# An antibody Fv against bacterial acylphosphatase

An arginine on a helix of bacterial acylphosphatase marks this binding site, offering a charged tip for hydrogen bonds and a long stem for nonpolar contact. Beside it runs a strand with backbone groups within the antibody's reach.

Target sequence: MLALRFTIQGRVQGVGFRYFVLHHARQLGVKGFVKNLPDGSVLVEAVGNEESVYSLMDLCRQGPPRARITGFLVNDALYTDYEDFIIK

Starting Fv: VH: EVQLVESGGGLVQPGGSLRLSCAASGFTISDYYIHWVRQSPGKGLEWVARINPEKDDTRYADSVKGRFTISADTSKNTAYLQMNSLRAEDTAIYYCSRQEFSGNNILDYWGQGTLVTVSS VL: DIQMTQSPILLSASVGDRVTITCRASQDIFQNLAWYQQRTNGSPRLLIYSASNLQSGVPSRFSGSRSGTDFTLTISSLQPEDEADYYCQQTLRLTLTFGAGTKVEIK

The two are predicted to dock like this:
């Protein structure tokens, strides 16, 4: 199991990013959440098998068509007890 | 003062085994990821393995899977690398290094290294 | 795997010179890059993380920058103790991968 936190910076809110992440996370069987932060970034916590979490990360690095990503931070996530993937 | 000290390197024939130790001081290893990284003239720096000692969660490079085992003894504040079925291409200086759980694959402290030579 | 390509392989410079080392990632890793220094007979020492953040205890003459997939380590005024090998590392994912290194020598 791998647990990561992505902070996605740029023009990433109001472009369908959270639904993009939700859709792909559920297809990959990844648990966690996605939310908009007050500073305009998008935060994702992703927990699942290594291949699925890295696949979600690759998709988040591309983002939906209207997104413009200028920064991408990756950290280990400490909380791992998610039952689903949700938008917060 | 954070320190990592590797030991257990030496000369071994192909097919042989060695166990490396990484003794930590100045921090508790169960609060960090511990990595093994090796360095050789032919391949430079090459990541080998990682352990979360608290959860006994291990990861390996493809080149060593099935041959090497990383482990930790938190009561001794020491990590280990058991190396089996050694090959000439495993010849390298082996470092252990530390990563904060929130450190995102950043290796903030390294030991002095221990030399492993695999030769007929 | 993400490949890291460093240049130059060897750099010879005088004390006081501005030194620039380049590292290119084979895919977009954003700011997820670290720089290490390794002196002769020494082990790697973390200098820069997240492309541009200076590690505690590292002299301010070291700096890092990013342009797309190209990363630069700069030593603003080379000192004798900076004679070393320098390596970049992508921090985006396991398997961790490193550049082949740049040797900086004083001449």
């Amino acid at each position: 199991m791998l647990a990561l936190r992505f902070t996605i910076q740029g023009r990433v809110q109001g472009v369908g990013f959270r639904y993009f992440v939700l859709h792909h996370a559920r297809q990959l069987g990844v648990k966690g959440f996605v939310k908009n932060l007050p500073d305009g970034s998008v935060l994702v916590e992703a927990v699942g098998n290594e291949e699925s979490v890295y696949s979600l990360m690759d998709l988040c690095r591309q983002g939906p068509p209207r997104a413009r990503i200028t920064g991408f931070l990756v950290n280990d996530a400490l909380y791992t007890d998610y039952e689903d993937f949700i938008i917060k | 003062e954070v320190q990592l000290v590797e030991s257990g390197g030496g000369l071994v024939q192909p097919g042989g085994s060695l166990r490396l130790s990484c003794a930590a001081s100045g921090f508790t290893i169960s609060d960090y990821y511990i990595h093994w990284v090796r360095q050789s003239p032919g391949k430079g720096l090459e990541w080998v393995a990682r352990i979360n000692p608290e959860k006994d969660d291990t990861r390996y490079a493809d080149s060593v899977k099935g041959r090497f085992t990383i482990s930790a003894d938190t009561s001794k504040n020491t990590a280990y690398l058991q190396m089996n079925s050694l090959r000439a291409e495993d010849t390298a200086i082996y470092y252990c290094s530390r990563q904060e759980f929130s450190g995102n694959n950043i290796l903030d402290y390294w030991g002095q290294g221990t030399l492993v030579t695999v030769s007929s | 795997d993400i490949q890291m390509t460093q240049s130059p392989i060897l750099l010879s410079a005088s004390v006081g010179d501005r030194v620039t080392i380049t590292c290119r990632a084979s895919q977009d890793i954003f700011q997820n890059l670290a720089w290490y220094q390794q002196r002769t007979n020494g082990s790697p020492r973390l200098l820069i993380y997240s492309a541009s953040n200076l590690q505690s205890g590292v002299p301010s003459r070291f700096s890092g920058s990013r342009s797309g997939t190209d990363f630069t380590l700069t030593i603003s005024s080379l000192q004798p103790e900076d004679e070393a090998d320098y390596y970049c590392q992508q921090t985006l994912r396991l398997t961790l991968t490193f550049g082949a290194g740049t040797k900086v020598e004083i001449k």

All structures and effects described here come from computation, and none has been measured by experiment. Binder residues carry HC (heavy chain) or LC (light chain), and unprefixed residues belong to the target. Numbering is sequential along each chain and follows no antibody scheme. Each mutant is built on and compared with the reference, the best design so far.

At the start, the LC loops meet the helix at Y54, M57, D58 and the arginine, R61, and the strand around F72. The HC loops reach V74 to D76, along with M1 and E50.

## CDR-L3 and the helix

Once LC L94Y is introduced, the Fv is predicted to become a much tighter binder. The leucine contributes only a hydrogen bond from its backbone to Y54. Tyrosine keeps that bond, rests against L2, E50 and Y54, and hydrogen-bonds to E50. A ring with a polar tip plausibly suits this partly nonpolar, partly charged patch. The mutant becomes the reference.

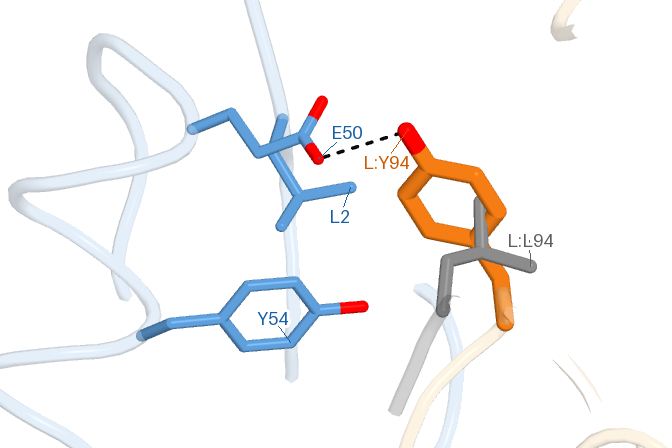
LC L94Y beside L2, E50 and Y54, with the old side chain in gray, the new one in orange and target residues in blue. Throughout, dashed lines are the polar contacts of just the one model drawn; the text counts only contacts that most of the models share.

## The HC loops and the end of the strand

If HC Y33T is introduced, the computed verdict for binding is improvement. The CDR-H1 tyrosine lies against D76 and hydrogen-bonds to it, whereas threonine hardly reaches it. Meanwhile HC K55 gains contact with Y79, and HC D57 gains a hydrogen bond to it. The smaller residue may let CDR-H2 settle closer to the target. The mutation is carried forward.

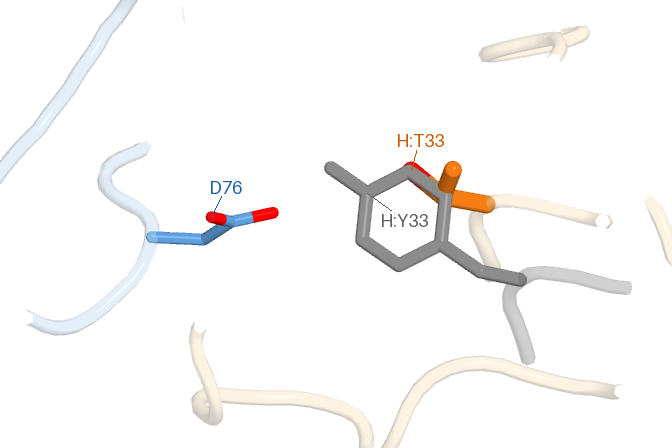
HC Y33T beside target D76.

The binder with HC D57N + HC S102L is expected to bind more avidly than the reference. In CDR-H3, serine only grazes N75 and D76, while leucine leans on L78 and pairs its backbone with that of D76. In CDR-H2, HC N57 trades the aspartate's hydrogen bond to Y79 for one to the M1 backbone. LC Y94 loses its side-chain contacts with E50 and Y54. The gain cannot be assigned to either mutation alone, and both enter the reference.

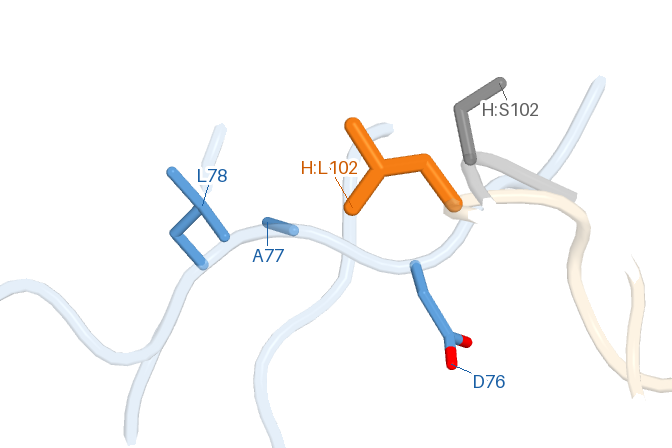
HC S102L beside target D76, A77 and L78.

## CDR-L1 between helix and strand

The LC F30L change seems to hurt predicted binding badly. The phenylalanine spans R61 and the stretch from I69 to F72. With leucine, the complex cannot be modelled reliably, so there are no new contacts to compare. A smaller, branched group probably cannot replace the broad ring. The reference stands.

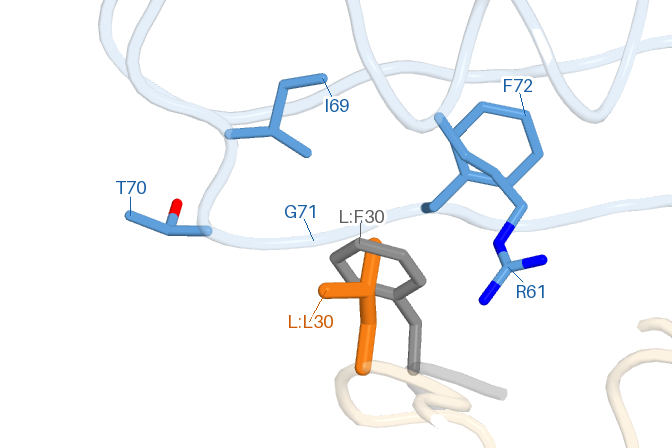
LC F30L with target R61 and I69 to F72.

## The CDR3 loops along the strand

Once HC L102M is introduced, the modelled binder is neither appreciably tighter nor weaker. Methionine touches A77 as well as L78 but lacks the backbone bond to D76. Elsewhere, HC E54 meets Y79 and the HC N104 backbone bonds to N75. Gains and losses appear to cancel, and leucine stays.

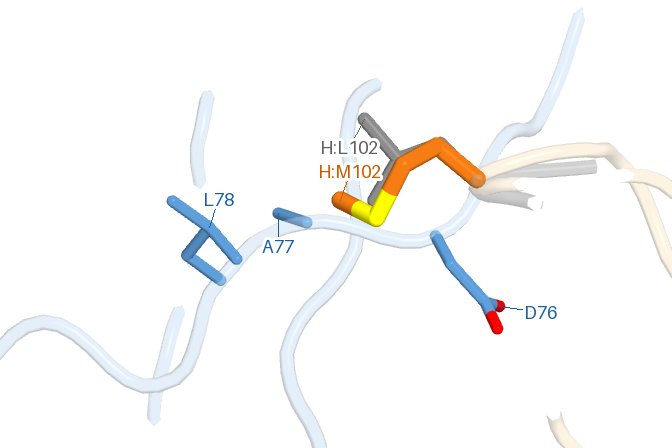
HC L102M beside target D76, A77 and L78.

If HC N104V + LC L92F is introduced, the predicted verdict is impairment. HC N104 sits against V74 and N75, which valine merely brushes. LC F92 keeps the leucine's contacts with M57 and R61 and adds F72 and V74. CDR-H2 contacts also shift: HC R50 forms a salt bridge with D76, HC N57 moves from M1 to Y79, and HC R59 loses its packing against E50. A wider nonpolar contact does not guarantee a better design, although the two effects cannot be separated here. Neither mutation is kept.

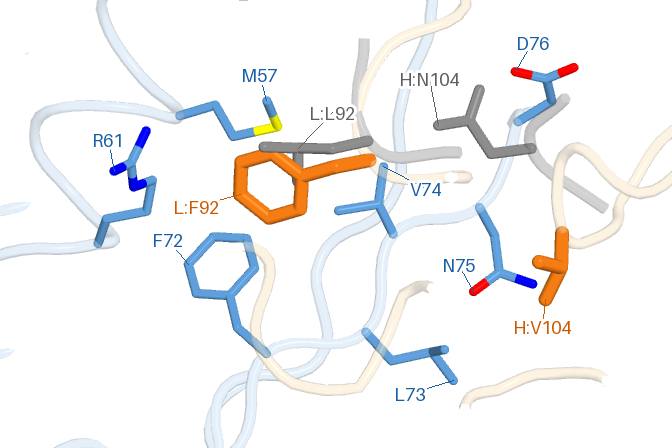
LC L92F + HC N104V with target M57, R61 and F72 to D76.

## Around R61 and F72

The binder with LC F30M is predicted to bind far less avidly than the reference. Methionine retains G71 and F72 but gives up R61, I69 and T70, and LC Q27 loses its hydrogen bond to R61. Hydrophobic character alone seems insufficient without a shape that covers both helix and strand. Phenylalanine stays.

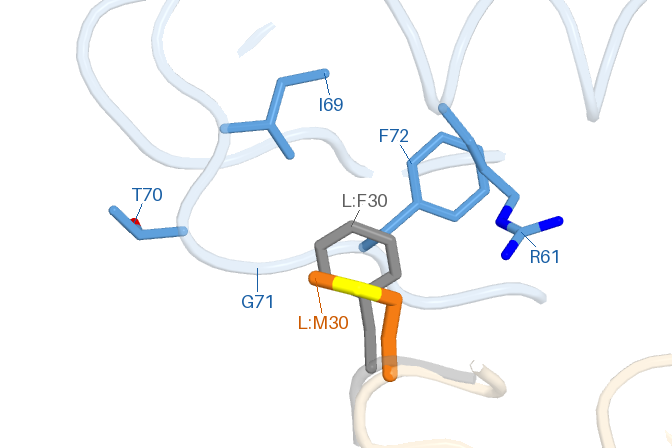
LC F30M with target R61 and I69 to F72.

The LC L92R change appears to do severe harm to computed binding. Leucine lies against M57 and R61, while the arginine mutant yields no dependable arrangement of the complex. Placing a positive charge next to R61 is a likely cause, though no new contacts are available to confirm it. The mutation is dropped.

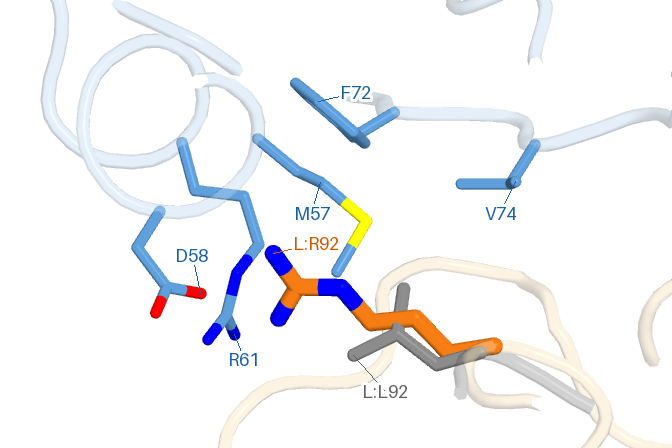
LC L92R laid onto the earlier design's pose, with target M57, D58, R61, F72 and V74.

Once HC N52G + LC L92N is introduced, predicted affinity stays about the same. HC N52 only skims Y79, and glycine makes no lasting contact. LC N92 replaces the packing against M57 and R61 with a hydrogen bond to R61. The HC gains contacts with N75, D76 and L78 while shedding others with M1, E50 and Y79. A neutral polar residue may be tolerable beside R61, or the HC shifts may mask its cost. The reference is unchanged.

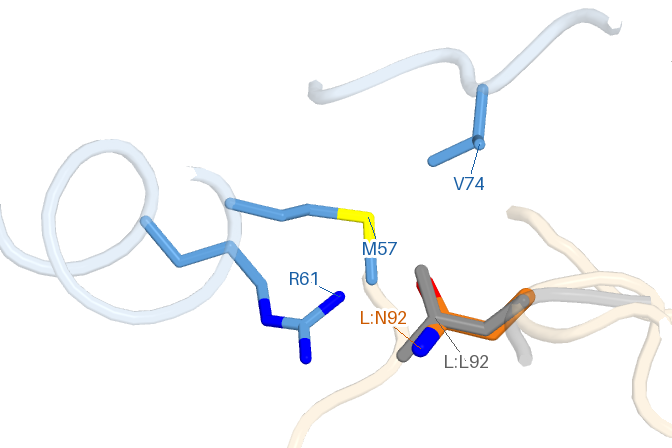
LC L92N beside target M57, R61 and V74.

If LC Q31L is introduced, the computed verdict is a large impairment. In the reference, the glutamine hydrogen-bonds to Q9 and the F72 backbone while lying along G71 and L73. Leucine is similar in size but has no amide, and makes only glancing contact. The bond from LC Q27 to R61 also disappears. This part of the strand appears to need a polar partner, and glutamine is retained.

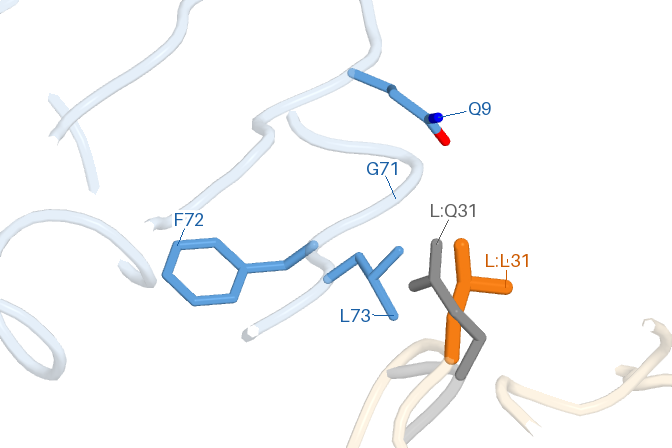
LC Q31L with target Q9, G71, F72 and L73.

The binder with HC N104M + LC F30N is expected to bind much less avidly than the reference. The original residues cover V74 and N75 on the HC side, and R61 and I69 to F72 on the LC side. No trustworthy placement emerges for the mutant. Loss of the ring could be enough, given the earlier LC F30 mutants, but the methionine's effect is unknown. Both mutations are discarded.

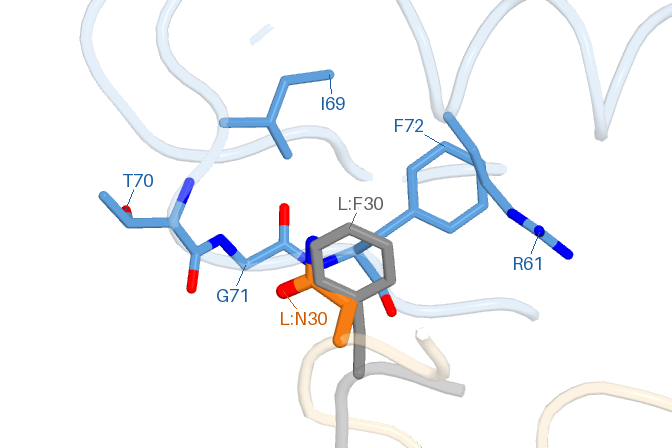
LC F30N with target R61 and I69 to F72.

The HC G103P + LC L92V change seems to hurt greatly in the prediction. The shorter valine holds M57 but no longer reaches R61. Proline, like the glycine before it, has little contact with the strand, yet it restricts the backbone and may reshape CDR-H3. HC L102 leaves L78, and new contacts with E50, A77 and Y79 do not compensate. Either mutation could be responsible, and neither is kept.

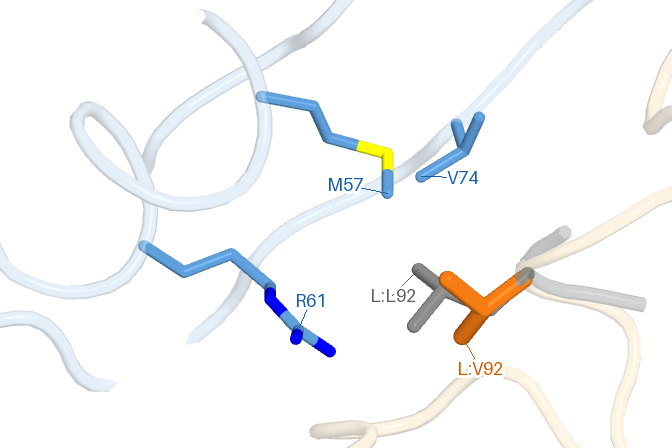
LC L92V beside target M57, R61 and V74.

Once LC F30D is introduced, the Fv is modelled as a far weaker binder. Aspartate forms a salt bridge with R61 and still touches F72, but contact with I69 to G71 is lost, as is the bond from LC Q27 to R61. A complementary charge apparently cannot repay the loss of the ring's surface. The reference stands.

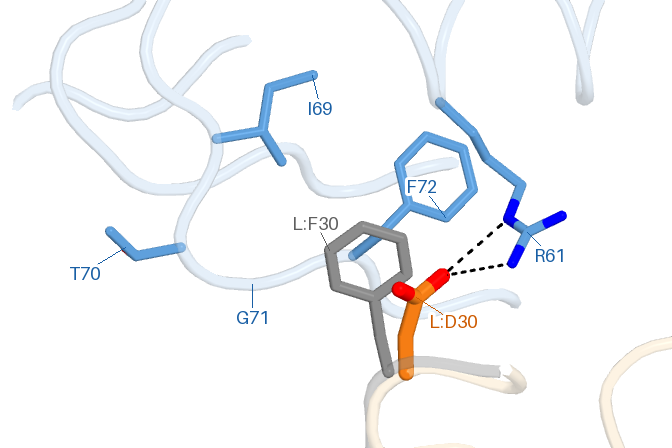
LC F30D with target R61 and I69 to F72.

If LC Q31W is introduced, predicted binding is heavily impaired. Glutamine bonds to Q9 and the F72 backbone, whereas the tryptophan complex is too uncertain for its contacts to be read. The bulky indole may neither fit against the strand nor reproduce the amide's bonds. Glutamine stays.

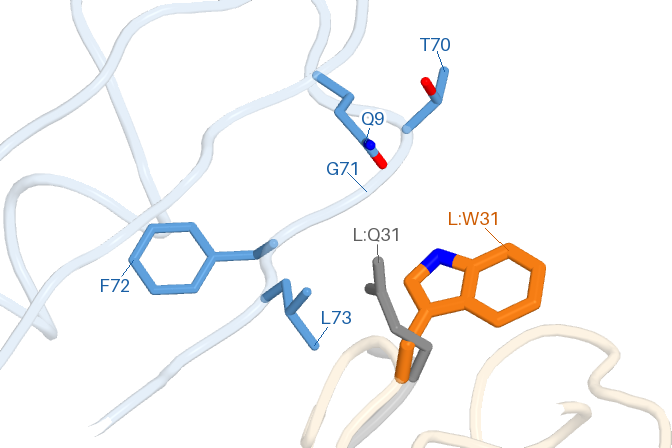
LC Q31W laid onto the earlier design's pose, with target Q9 and T70 to L73.

The binder with HC R50V + LC L92I is predicted to bind far less avidly than the reference. Beforehand, HC R50 scarcely reaches L2, and LC L92 rests on M57 and R61. The mutant sits differently on the target, with HC V50 against L78 and the LC I92 backbone bonded to that of D76. Because the whole arrangement changes, the contacts do not show which mutation is responsible. Neither is carried forward.

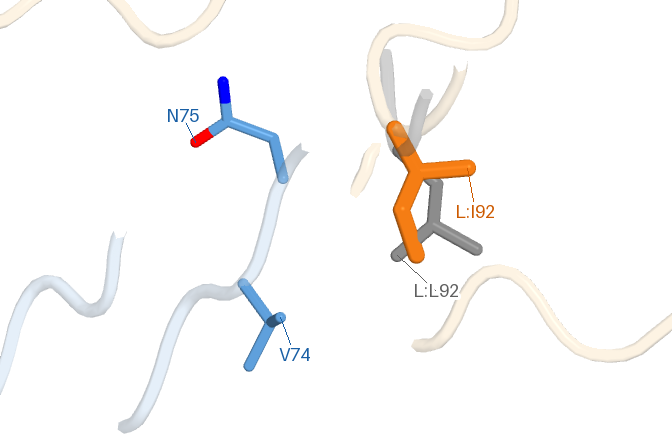
LC L92I near target V74 and N75, with the old binder laid onto the new pose.

## The whole interface

The best design is LC L94Y + HC Y33T + HC D57N + HC S102L. It is predicted to bind far better than the starting Fv, and its interface is modelled with confidence.

Final Fv: VH: EVQLVESGGGLVQPGGSLRLSCAASGFTISDYTIHWVRQSPGKGLEWVARINPEKDNTRYADSVKGRFTISADTSKNTAYLQMNSLRAEDTAIYYCSRQEFLGNNILDYWGQGTLVTVSS VL: DIQMTQSPILLSASVGDRVTITCRASQDIFQNLAWYQQRTNGSPRLLIYSASNLQSGVPSRFSGSRSGTDFTLTISSLQPEDEADYYCQQTLRYTLTFGAGTKVEIK

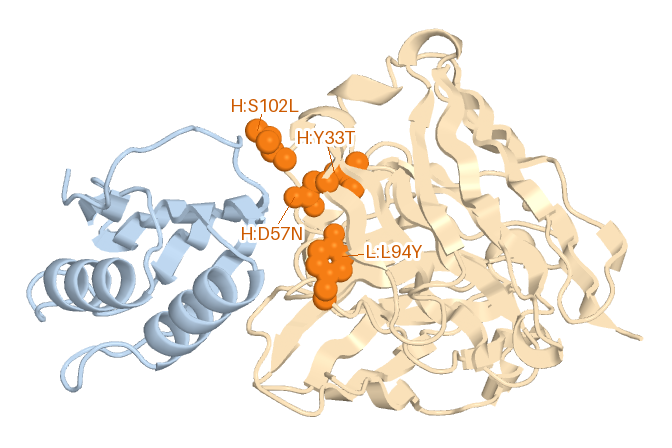
The final complex, with the target in pale blue, the binder in pale orange and side chains that differ from the start as orange spheres.

The predictions favor an aromatic ring at LC 30, spanning R61 and I69 to F72, next to a glutamine at LC 31 that bonds to Q9 and the strand backbone. Leucine suits LC 92 against M57 and R61, with asparagine holding level only in a double mutant. Tyrosine is strongly preferred to leucine at LC 94, although its final contacts do not explain why, since only the backbone bond to Y54 persists.

On the HC side, they favor the small threonine over tyrosine at HC 33. They also favor asparagine at HC 57 together with a nonpolar residue at HC 102, where leucine and methionine both reach L78. Salt bridges from HC R59 to E50 and from LC R93 to D58 appear in both the starting and final designs, but no mutant tests them.

The changes to avoid, according to the predictions, are aliphatic or acidic replacements for LC F30, hydrophobic replacements for LC Q31, and a positive charge at LC 92. Aromatic and beta-branched residues at LC 92 also warrant caution, though they appear only alongside other mutations.